The starting design is an 88-residue minibinder that sits against a largely loop-built surface on a DUF2442 domain-containing protein from Parabacteroides goldsteinii.

Target: MILLVTSAEYLGKYSLLCTFNNGEKRKVDLTPLLEYPAYKELADEKEFIRYGVDGTVFWANGADIAPEYLLEHGVEC

Starting design: NNPSKKQKKIAKKAGKLFVKVLKLIRELAKDGSAPFSYARKARLFMKKIIEKGLNPKQAKELMKEEARKIVSLHPDSEKIAKKVENFI

Predicted complex (target, then binder):
């Protein structure tokens, strides 16, 4: 089964509550990703909150995050 | 011969190569590699091939364009882009 993010809620402080098509939920702190060039623009919180969900979390500049990363690096909740 | 079936075959073949390209970008970017989604990027790439009715040669050119966009989000992008384009 291909792992997908089905929803993402902003929790503040660059954290998302992600739900997956396998029934899992994870609270993911994405602050560590802001060091990467691909995500640096999202350090501006106004830009960070303008994410969408289309199989996973994505932004208008072309950035997205593998669902496997979100599942692995998130905490169960 | 169904043109829709032929178009899907072109997109599927190009999509498989694009996944290899995406993995190469990650390998070349090493510690600077973003954890981007292969599946999503490949799906969007294949969708464009179908929507634009691209032949295999045009799909290859689109693949170079799409790869460059992804590479540009990584450090050492010019060096990586050169190697990726040669792979394609």
């Amino acid at each position: 089964m291909i792992l997908l993010v089905t929803s993402a809620e902003y929790l503040g402080k660059y954290s998302l509550l992600c739900t997956f098509n396998n029934g899992e939920k994870r609270k993911v702190d994405l602050t560590p990703l802001l060091e990467y060039p691909a995500y640096k623009e999202l350090a501006d919180e106004k830009e960070f909150i303008r994410y969408g969900v289309d199989g996973t979390v994505f932004w208008a500049n072309g950035a997205d995050i593998a669902p496997e990363y979100l599942l692995e690096h998130g905490v169960e909740c | 011969n169904n043109p829709s079936k032929k178009q899907k075959k072109i997109a599927k073949k190009a999509g498989k190569l694009f996944v290899k390209v995406l993995k190469l970008i990650r390998e070349l970017a090493k510690d600077g590699s973003a954890p981007f989604s292969y599946a999503r990027k490949a799906r969007l790439f294949m969708k464009k091939i179908i929507e634009k009715g691209l032949n295999p040669k045009q799909a290859k050119e689109l693949m170079k364009e799409e790869a460059r966009k992804i590479v540009s989000l990584h450090p050492d992008s010019e060096k990586i882009a050169k190697k990726v384009e040669n792979f394609i």

In the binder's loop, Ala34 and Pro35 rest against the target's Tyr36 and Tyr39, and Ser37 makes a backbone hydrogen bond to the target's Asp64. From the binder's second helix, Arg40 and Lys41 pair with that aspartate, and Arg43 with the target's Asp54. From its third, Leu73 and Pro75 meet the target's Ala38 and Pro37. All structures and outcomes here come from computation, not experiment. Each mutant is built on the incumbent, the best design so far, and replacements always refer to the binder.

Asp31Gln replaces a loop residue that only grazes the target's Tyr36. Against the starting design, it is predicted to leave a better binder, and it becomes the incumbent. Gln31 makes the same faint contact, while the binder's Arg40 gains a salt bridge to the target's Asp54. Removing a negative charge may suit this acidic site.

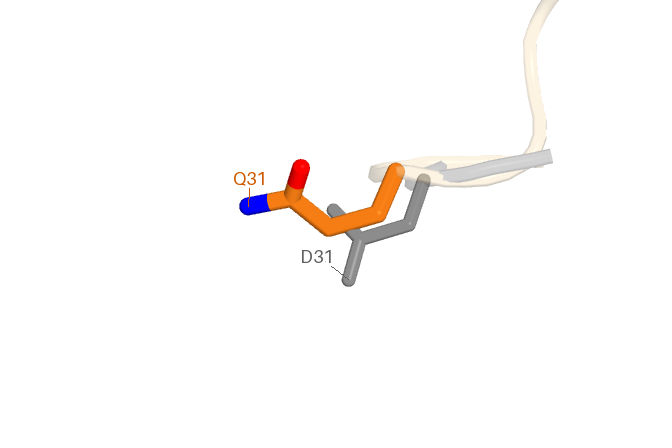
Asp31Gln, with old side chains gray, new ones orange and target residues blue, though here none is near enough to draw. Each close-up shows one of several predicted models, with close polar atoms joined by dashes; the description keeps to bonds found in a majority of the models.

Phe36Leu + Ser37Ala + Arg40Ile + Arg43Tyr alters the loop and second helix. Phe36 brushes the target's Tyr39, Asp64 and Ala66, Ser37 bonds to its Asp64, and the arginines between them engage its Asp54 and Asp64. The combination is predicted to hurt binding badly. No reliable pose emerges. Lost charge pairing is a plausible cause, but no replacement can be singled out.

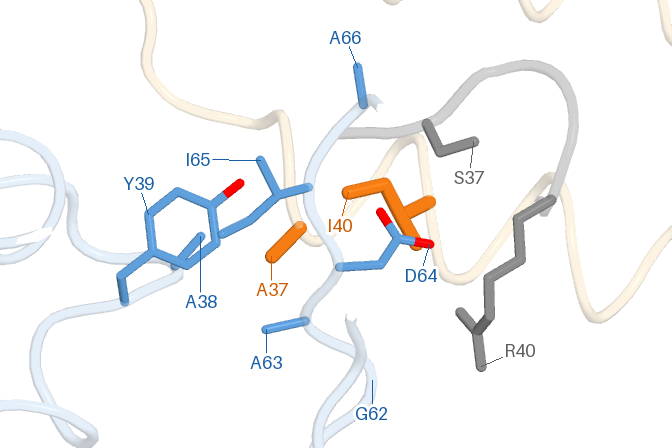
Arg40Ile and Ser37Ala laid onto the incumbent's pose, near the target's Tyr39, Asp64 and Ala66.

Gln31Met + Ser37Asn + Arg43Glu + Leu44Tyr changes light contacts with the target's Tyr36 and Asp54, from positions 31 and 44, along with the serine bonded to its Asp64 and the arginine paired with its Asp54. Predicted binding suffers severely, and the binder cannot be placed with confidence. Glu43 could repel that aspartate, though the other replacements may matter as much.

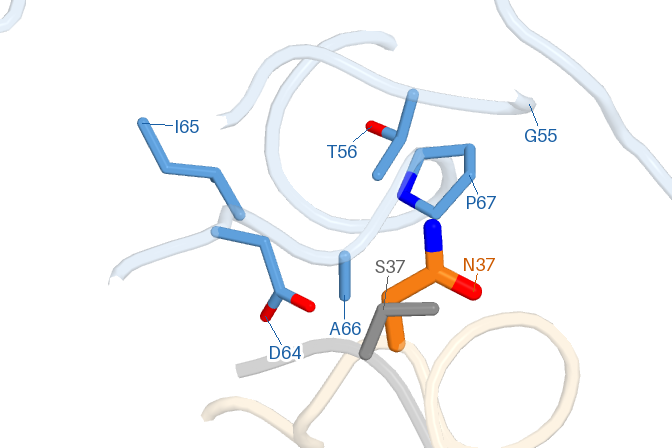
Ser37Asn laid onto the incumbent's pose, near the target's Thr56, Asp64 and Ala66.

Pro35Gln replaces a loop proline that packs against the target's Leu33, Tyr39 and Tyr69 and shares a backbone hydrogen bond with its Ala66. Predicted affinity falls sharply. Gln35 keeps that bond and the Tyr69 contact but leaves Leu33 and Tyr39. The binder's Ala34 also loses the target's Tyr39, and Arg40 its bridge to the target's Asp54. A flexible polar side chain probably fits this hydrophobic patch poorly.

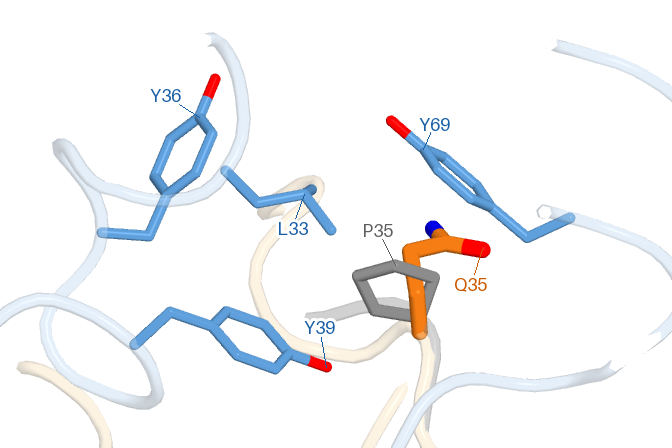
Pro35Gln beside the target's Leu33, Tyr36, Tyr39 and Tyr69.

Ala14Gln + Arg26Lys + His74Tyr + Pro75Ile changes the first and third helices, where only Pro75 of these residues reaches the target, brushing its Pro37. The predicted call is better, and all four carry forward. Tyr74 packs against the target's Ala38 and Tyr39 and hydrogen-bonds to Tyr39 and the backbone of Asp64; the other new residues make no lasting contact. The binder's Ser33 gains the target's Tyr36, Leu73 its Asn61, and Arg40 its Asp54 backbone, while Ala34 loses its Tyr39. The tyrosine is the likeliest contributor, but this mutant does not isolate it.

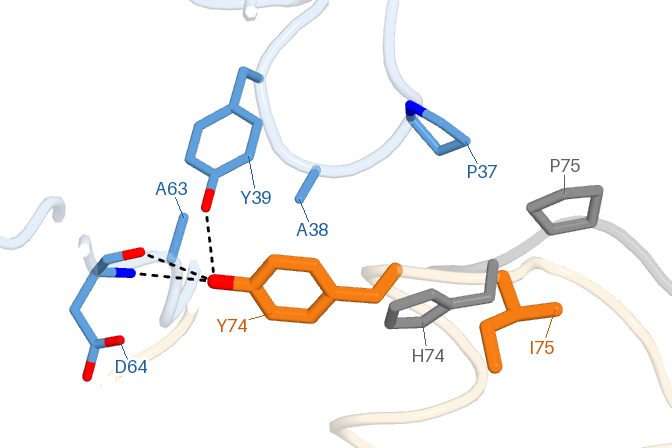
His74Tyr and Pro75Ile near the target's Pro37, Ala38, Tyr39 and Asp64.

Ser77Asp changes a loop residue with no regular contact to the target. It is predicted to make a better binder than the incumbent and is kept. Asp77 makes no regular contact either, so the interface does not explain the gain.

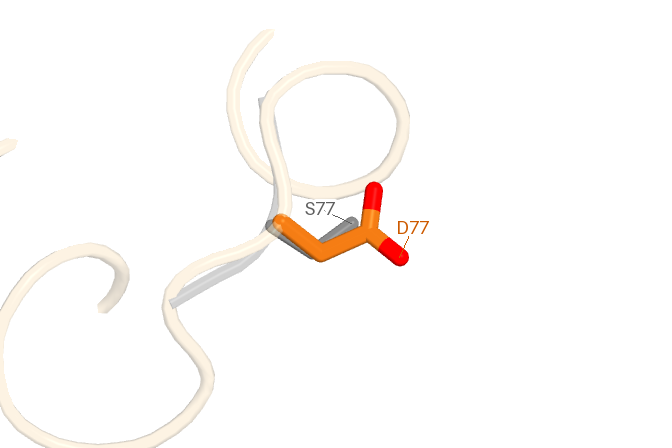
Ser77Asp, with no target residue near enough to draw.

Gly32Gln + Phe36Leu + Leu73Asn + Tyr74Asp acts on the loop and third helix. Gly32 grazes the target's Leu33 and Tyr36, and Phe36 its Tyr39 and Asp64 to Ala66. Leu73 lies against the target's Ala38 and Asn61 to Ala63, beside the hydrogen-bonding Tyr74. The set is expected to harm binding greatly. Positions 32, 73 and 74 all disengage, and new loop contacts, including Leu36 on the target's Tyr39, do not compensate. Losing the third helix's packing is a likely cause, though its share is unresolved.

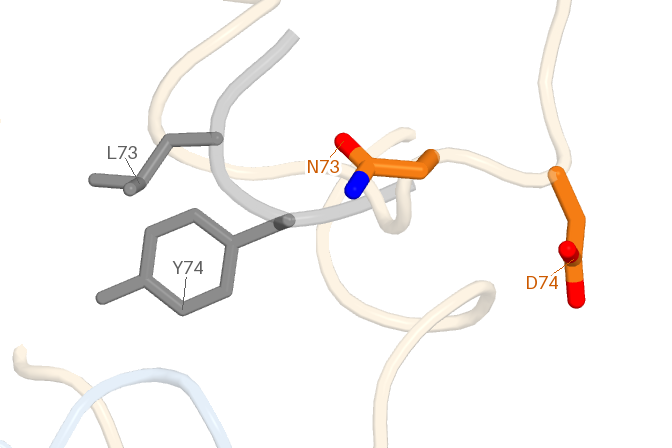
Leu73Asn and Tyr74Asp, with the old binder laid onto the new pose and no target residue near enough to draw.

Pro35Ala puts a small side chain in place of the ring that meets the target's Leu33, Tyr39 and Tyr69. Here modelled binding suffers. Ala35 retains Leu33, Tyr69 and the backbone bond to the target's Ala66, but misses Tyr39. Glutamine loses that contact too, suggesting that proline matters for reaching Tyr39 and perhaps for stiffening the loop.

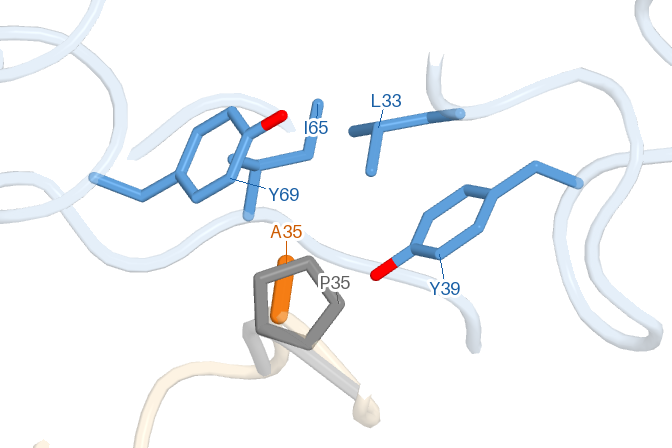
Pro35Ala beside the target's Leu33, Tyr39, Ile65 and Tyr69.

Leu73Ile moves the branch point of a side chain packed against the target's Ala38, Asn61, Gly62 and Ala63. Predicted affinity is much worse. Ile73 keeps Ala38, including their backbone hydrogen bond, and Gly62, but loses Asn61 and Ala63. The binder's Tyr74 picks up the target's Ala63 but loses its hydrogen bond to the target's Tyr39. Shape appears to matter here beyond hydrophobicity.

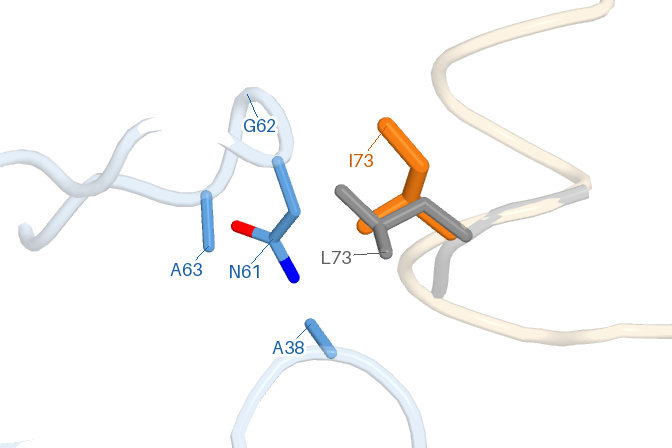
Leu73Ile beside the target's Ala38, Asn61, Gly62 and Ala63.

Ser37Val replaces the small loop residue whose backbone bonds to the target's Asp64. The computed verdict is far worse, with no dependable pose. Valine may crowd this spot or distort the loop. The earlier alanine and asparagine came with other changes, so it is unclear whether serine's size or its hydroxyl matters more.

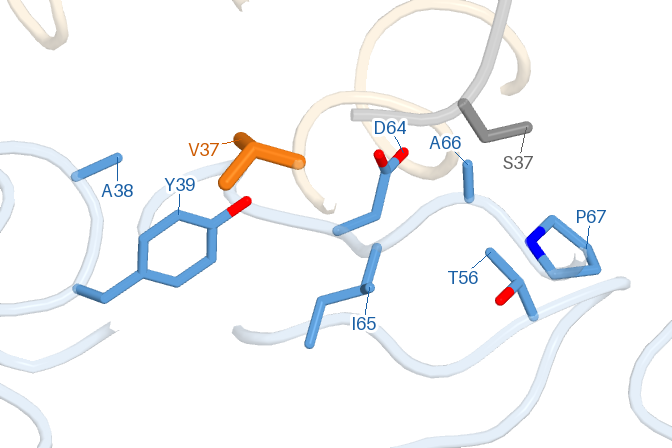
Ser37Val laid onto the incumbent's pose, near the target's Tyr39, Thr56, Asp64 and Ala66.

Ser33Thr adds a methyl group to a loop residue resting on the target's Tyr36. It is predicted to leave the binder about as good as the incumbent, which stays. Thr33 packs against the same ring, so there seems to be room for the methyl but little benefit.

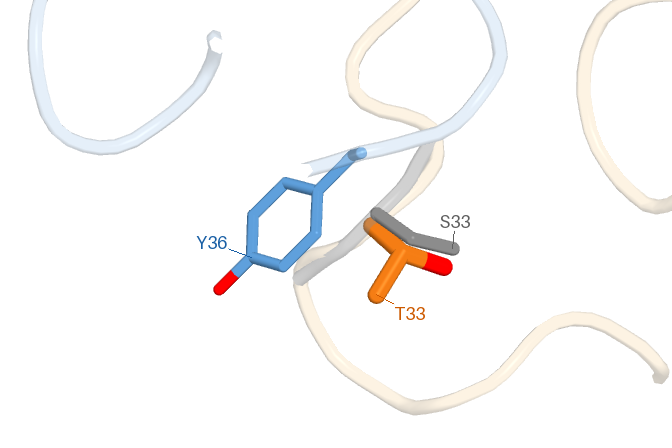
Ser33Thr beside the target's Tyr36.

Arg43Lys replaces a second-helix residue that forms a salt bridge with the target's Asp54 and a hydrogen bond to its backbone. It makes little difference to predicted binding and is not kept. Lys43 preserves the salt bridge without the backbone bond, suggesting that charge is the more useful feature.

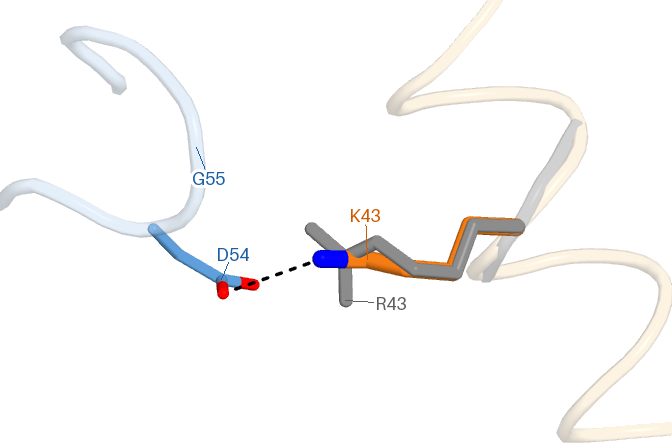
Arg43Lys beside the target's Asp54 and Gly55.

Lys30Asn + Ser37Trp + Arg40Trp + Tyr74Trp spans the interface. Lys30 rests on the target's Tyr36, Ser37 bonds to its Asp64, Arg40 bridges its Asp54 and Asp64 while packing on its Phe58, and Tyr74 engages its Ala38, Tyr39 and Asp64. Modelled binding deteriorates drastically, and no trustworthy pose remains. Crowding and lost polar contacts could both contribute.

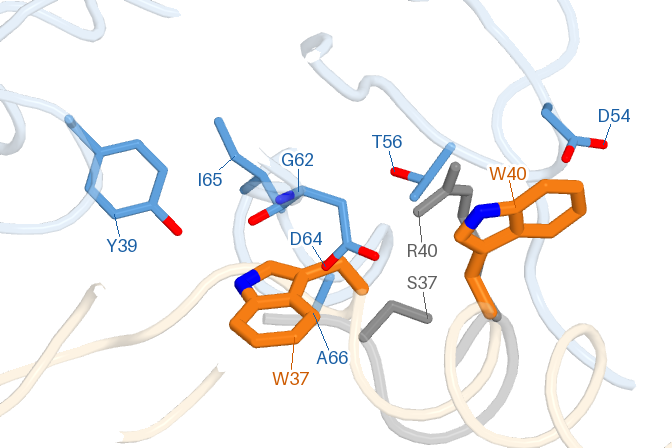
Arg40Trp and Ser37Trp laid onto the incumbent's pose, near the target's Tyr39, Asp54 and Asp64.

Arg40Tyr + Lys41Tyr + Leu73Trp + Tyr74Ile replaces both basic partners of the target's Asp64, including the lysine bonded to its Gly62 backbone, and the third-helix pair against its Ala38. Expected affinity drops steeply, again without a convincing pose. Tyrosines cannot supply the lost positive charges, but the simultaneous third-helix changes prevent assigning blame.

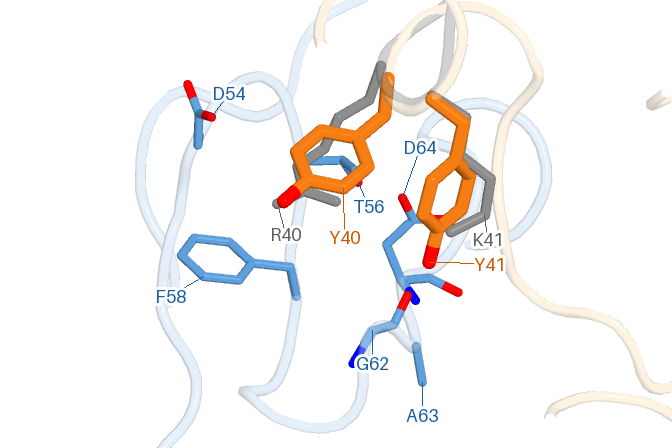
Arg40Tyr and Lys41Tyr laid onto the incumbent's pose, near the target's Asp54, Phe58, Gly62 and Asp64.

Tyr74Val removes the ring that packs on the target's Ala38 and Tyr39 and the hydroxyl that bonds to its Tyr39 and Asp64 backbone. The prediction is worse. Val74 only skims the target's Pro37 and Ala38. The binder's Ala34 and Pro35 gain the target's Tyr36, and Asp76 its Pro37, while Ser33 and Leu73 each give up a contact. This single replacement supports a real role for tyrosine's reach and hydrogen bonding in the model.

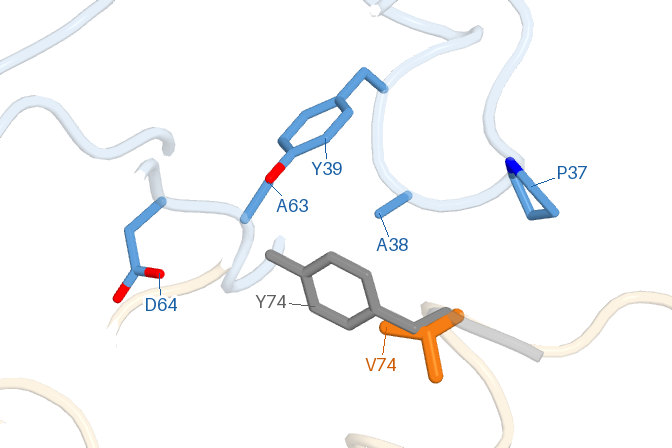
Tyr74Val near the target's Pro37, Ala38, Tyr39 and Asp64.

Gln31Lys adds a positive charge where the loop lightly touches the target's Tyr36. It is predicted to leave binding essentially unchanged, and glutamine stays. Lys31 makes the same glancing contact. The earlier gain here may therefore owe more to removing aspartate than to introducing glutamine.

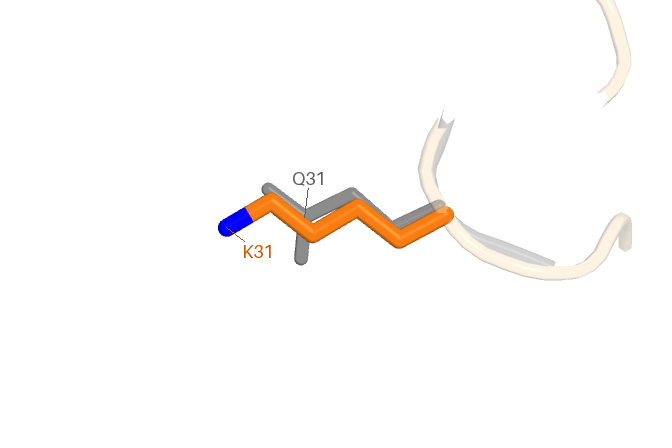
Gln31Lys, with no target residue near enough to draw.

Leu73Trp enlarges the side chain lying against the target's Ala38 and Asn61 to Ala63. It is predicted to hurt binding heavily. Trp73 keeps those contacts and adds the target's Pro37, but the binder's Ser33 leaves the target's Tyr36, and Arg40 loses its bond to the target's Asp54 backbone. The larger ring may shift the binder's seating; as with isoleucine, another hydrophobic shape does not substitute for leucine.

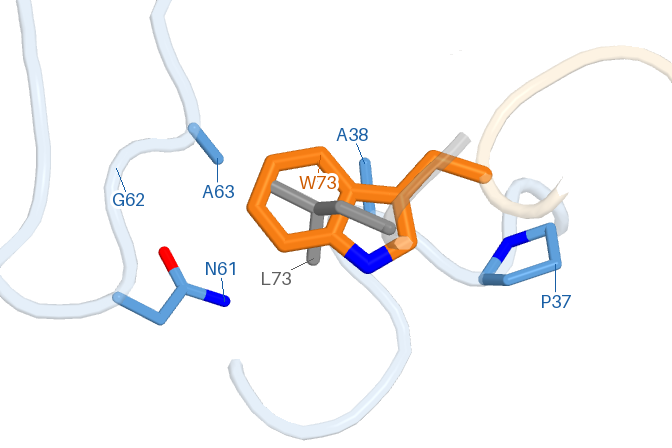
Leu73Trp beside the target's Pro37, Ala38 and Asn61 to Ala63.

The best design overall carries Ala14Gln + Arg26Lys + Asp31Gln + His74Tyr + Pro75Ile + Ser77Asp. It is predicted to bind far better than the starting design, with a confidently modelled interface.

Final design: NNPSKKQKKIAKKQGKLFVKVLKLIKELAKQGSAPFSYARKARLFMKKIIEKGLNPKQAKELMKEEARKIVSLYIDDEKIAKKVENFI

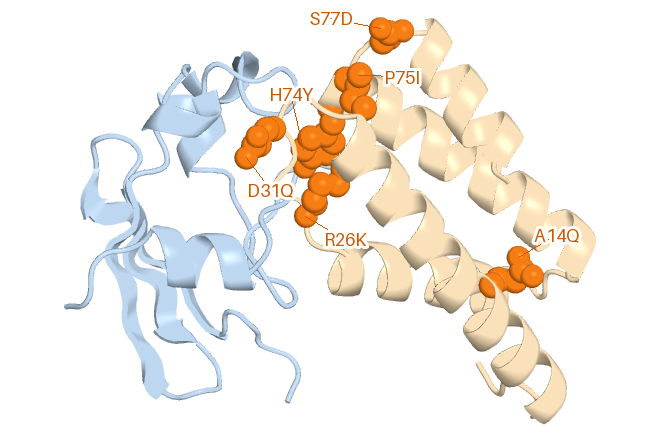
The final complex, with the target pale blue, the binder pale orange and side chains that differ from the start as orange spheres.

Against this target, the predictions favor a closely fitted loop and third helix, with positive charge facing the aspartates. In the loop, they favor Pro35 against the target's Leu33, Tyr39 and Tyr69, and Ser37 at its Asp64. In the third helix, they favor Leu73 against the target's Ala38 and Asn61 to Ala63, and Tyr74 for packing and hydrogen bonds. The binder's Arg40 and Lys41 pair with the target's Asp64, though neither is tested alone, and either arginine or lysine at 43 serves the target's Asp54.

The binder's edges are more permissive: position 33 accepts serine or threonine, and 31 accepts glutamine or lysine, with aspartate less favored. Asp77 is preferred for reasons the contacts leave open. The predictions argue against replacing Pro35, putting valine at 37 or 74, reshaping or enlarging Leu73, and combinations that strip the second helix of its basic contacts.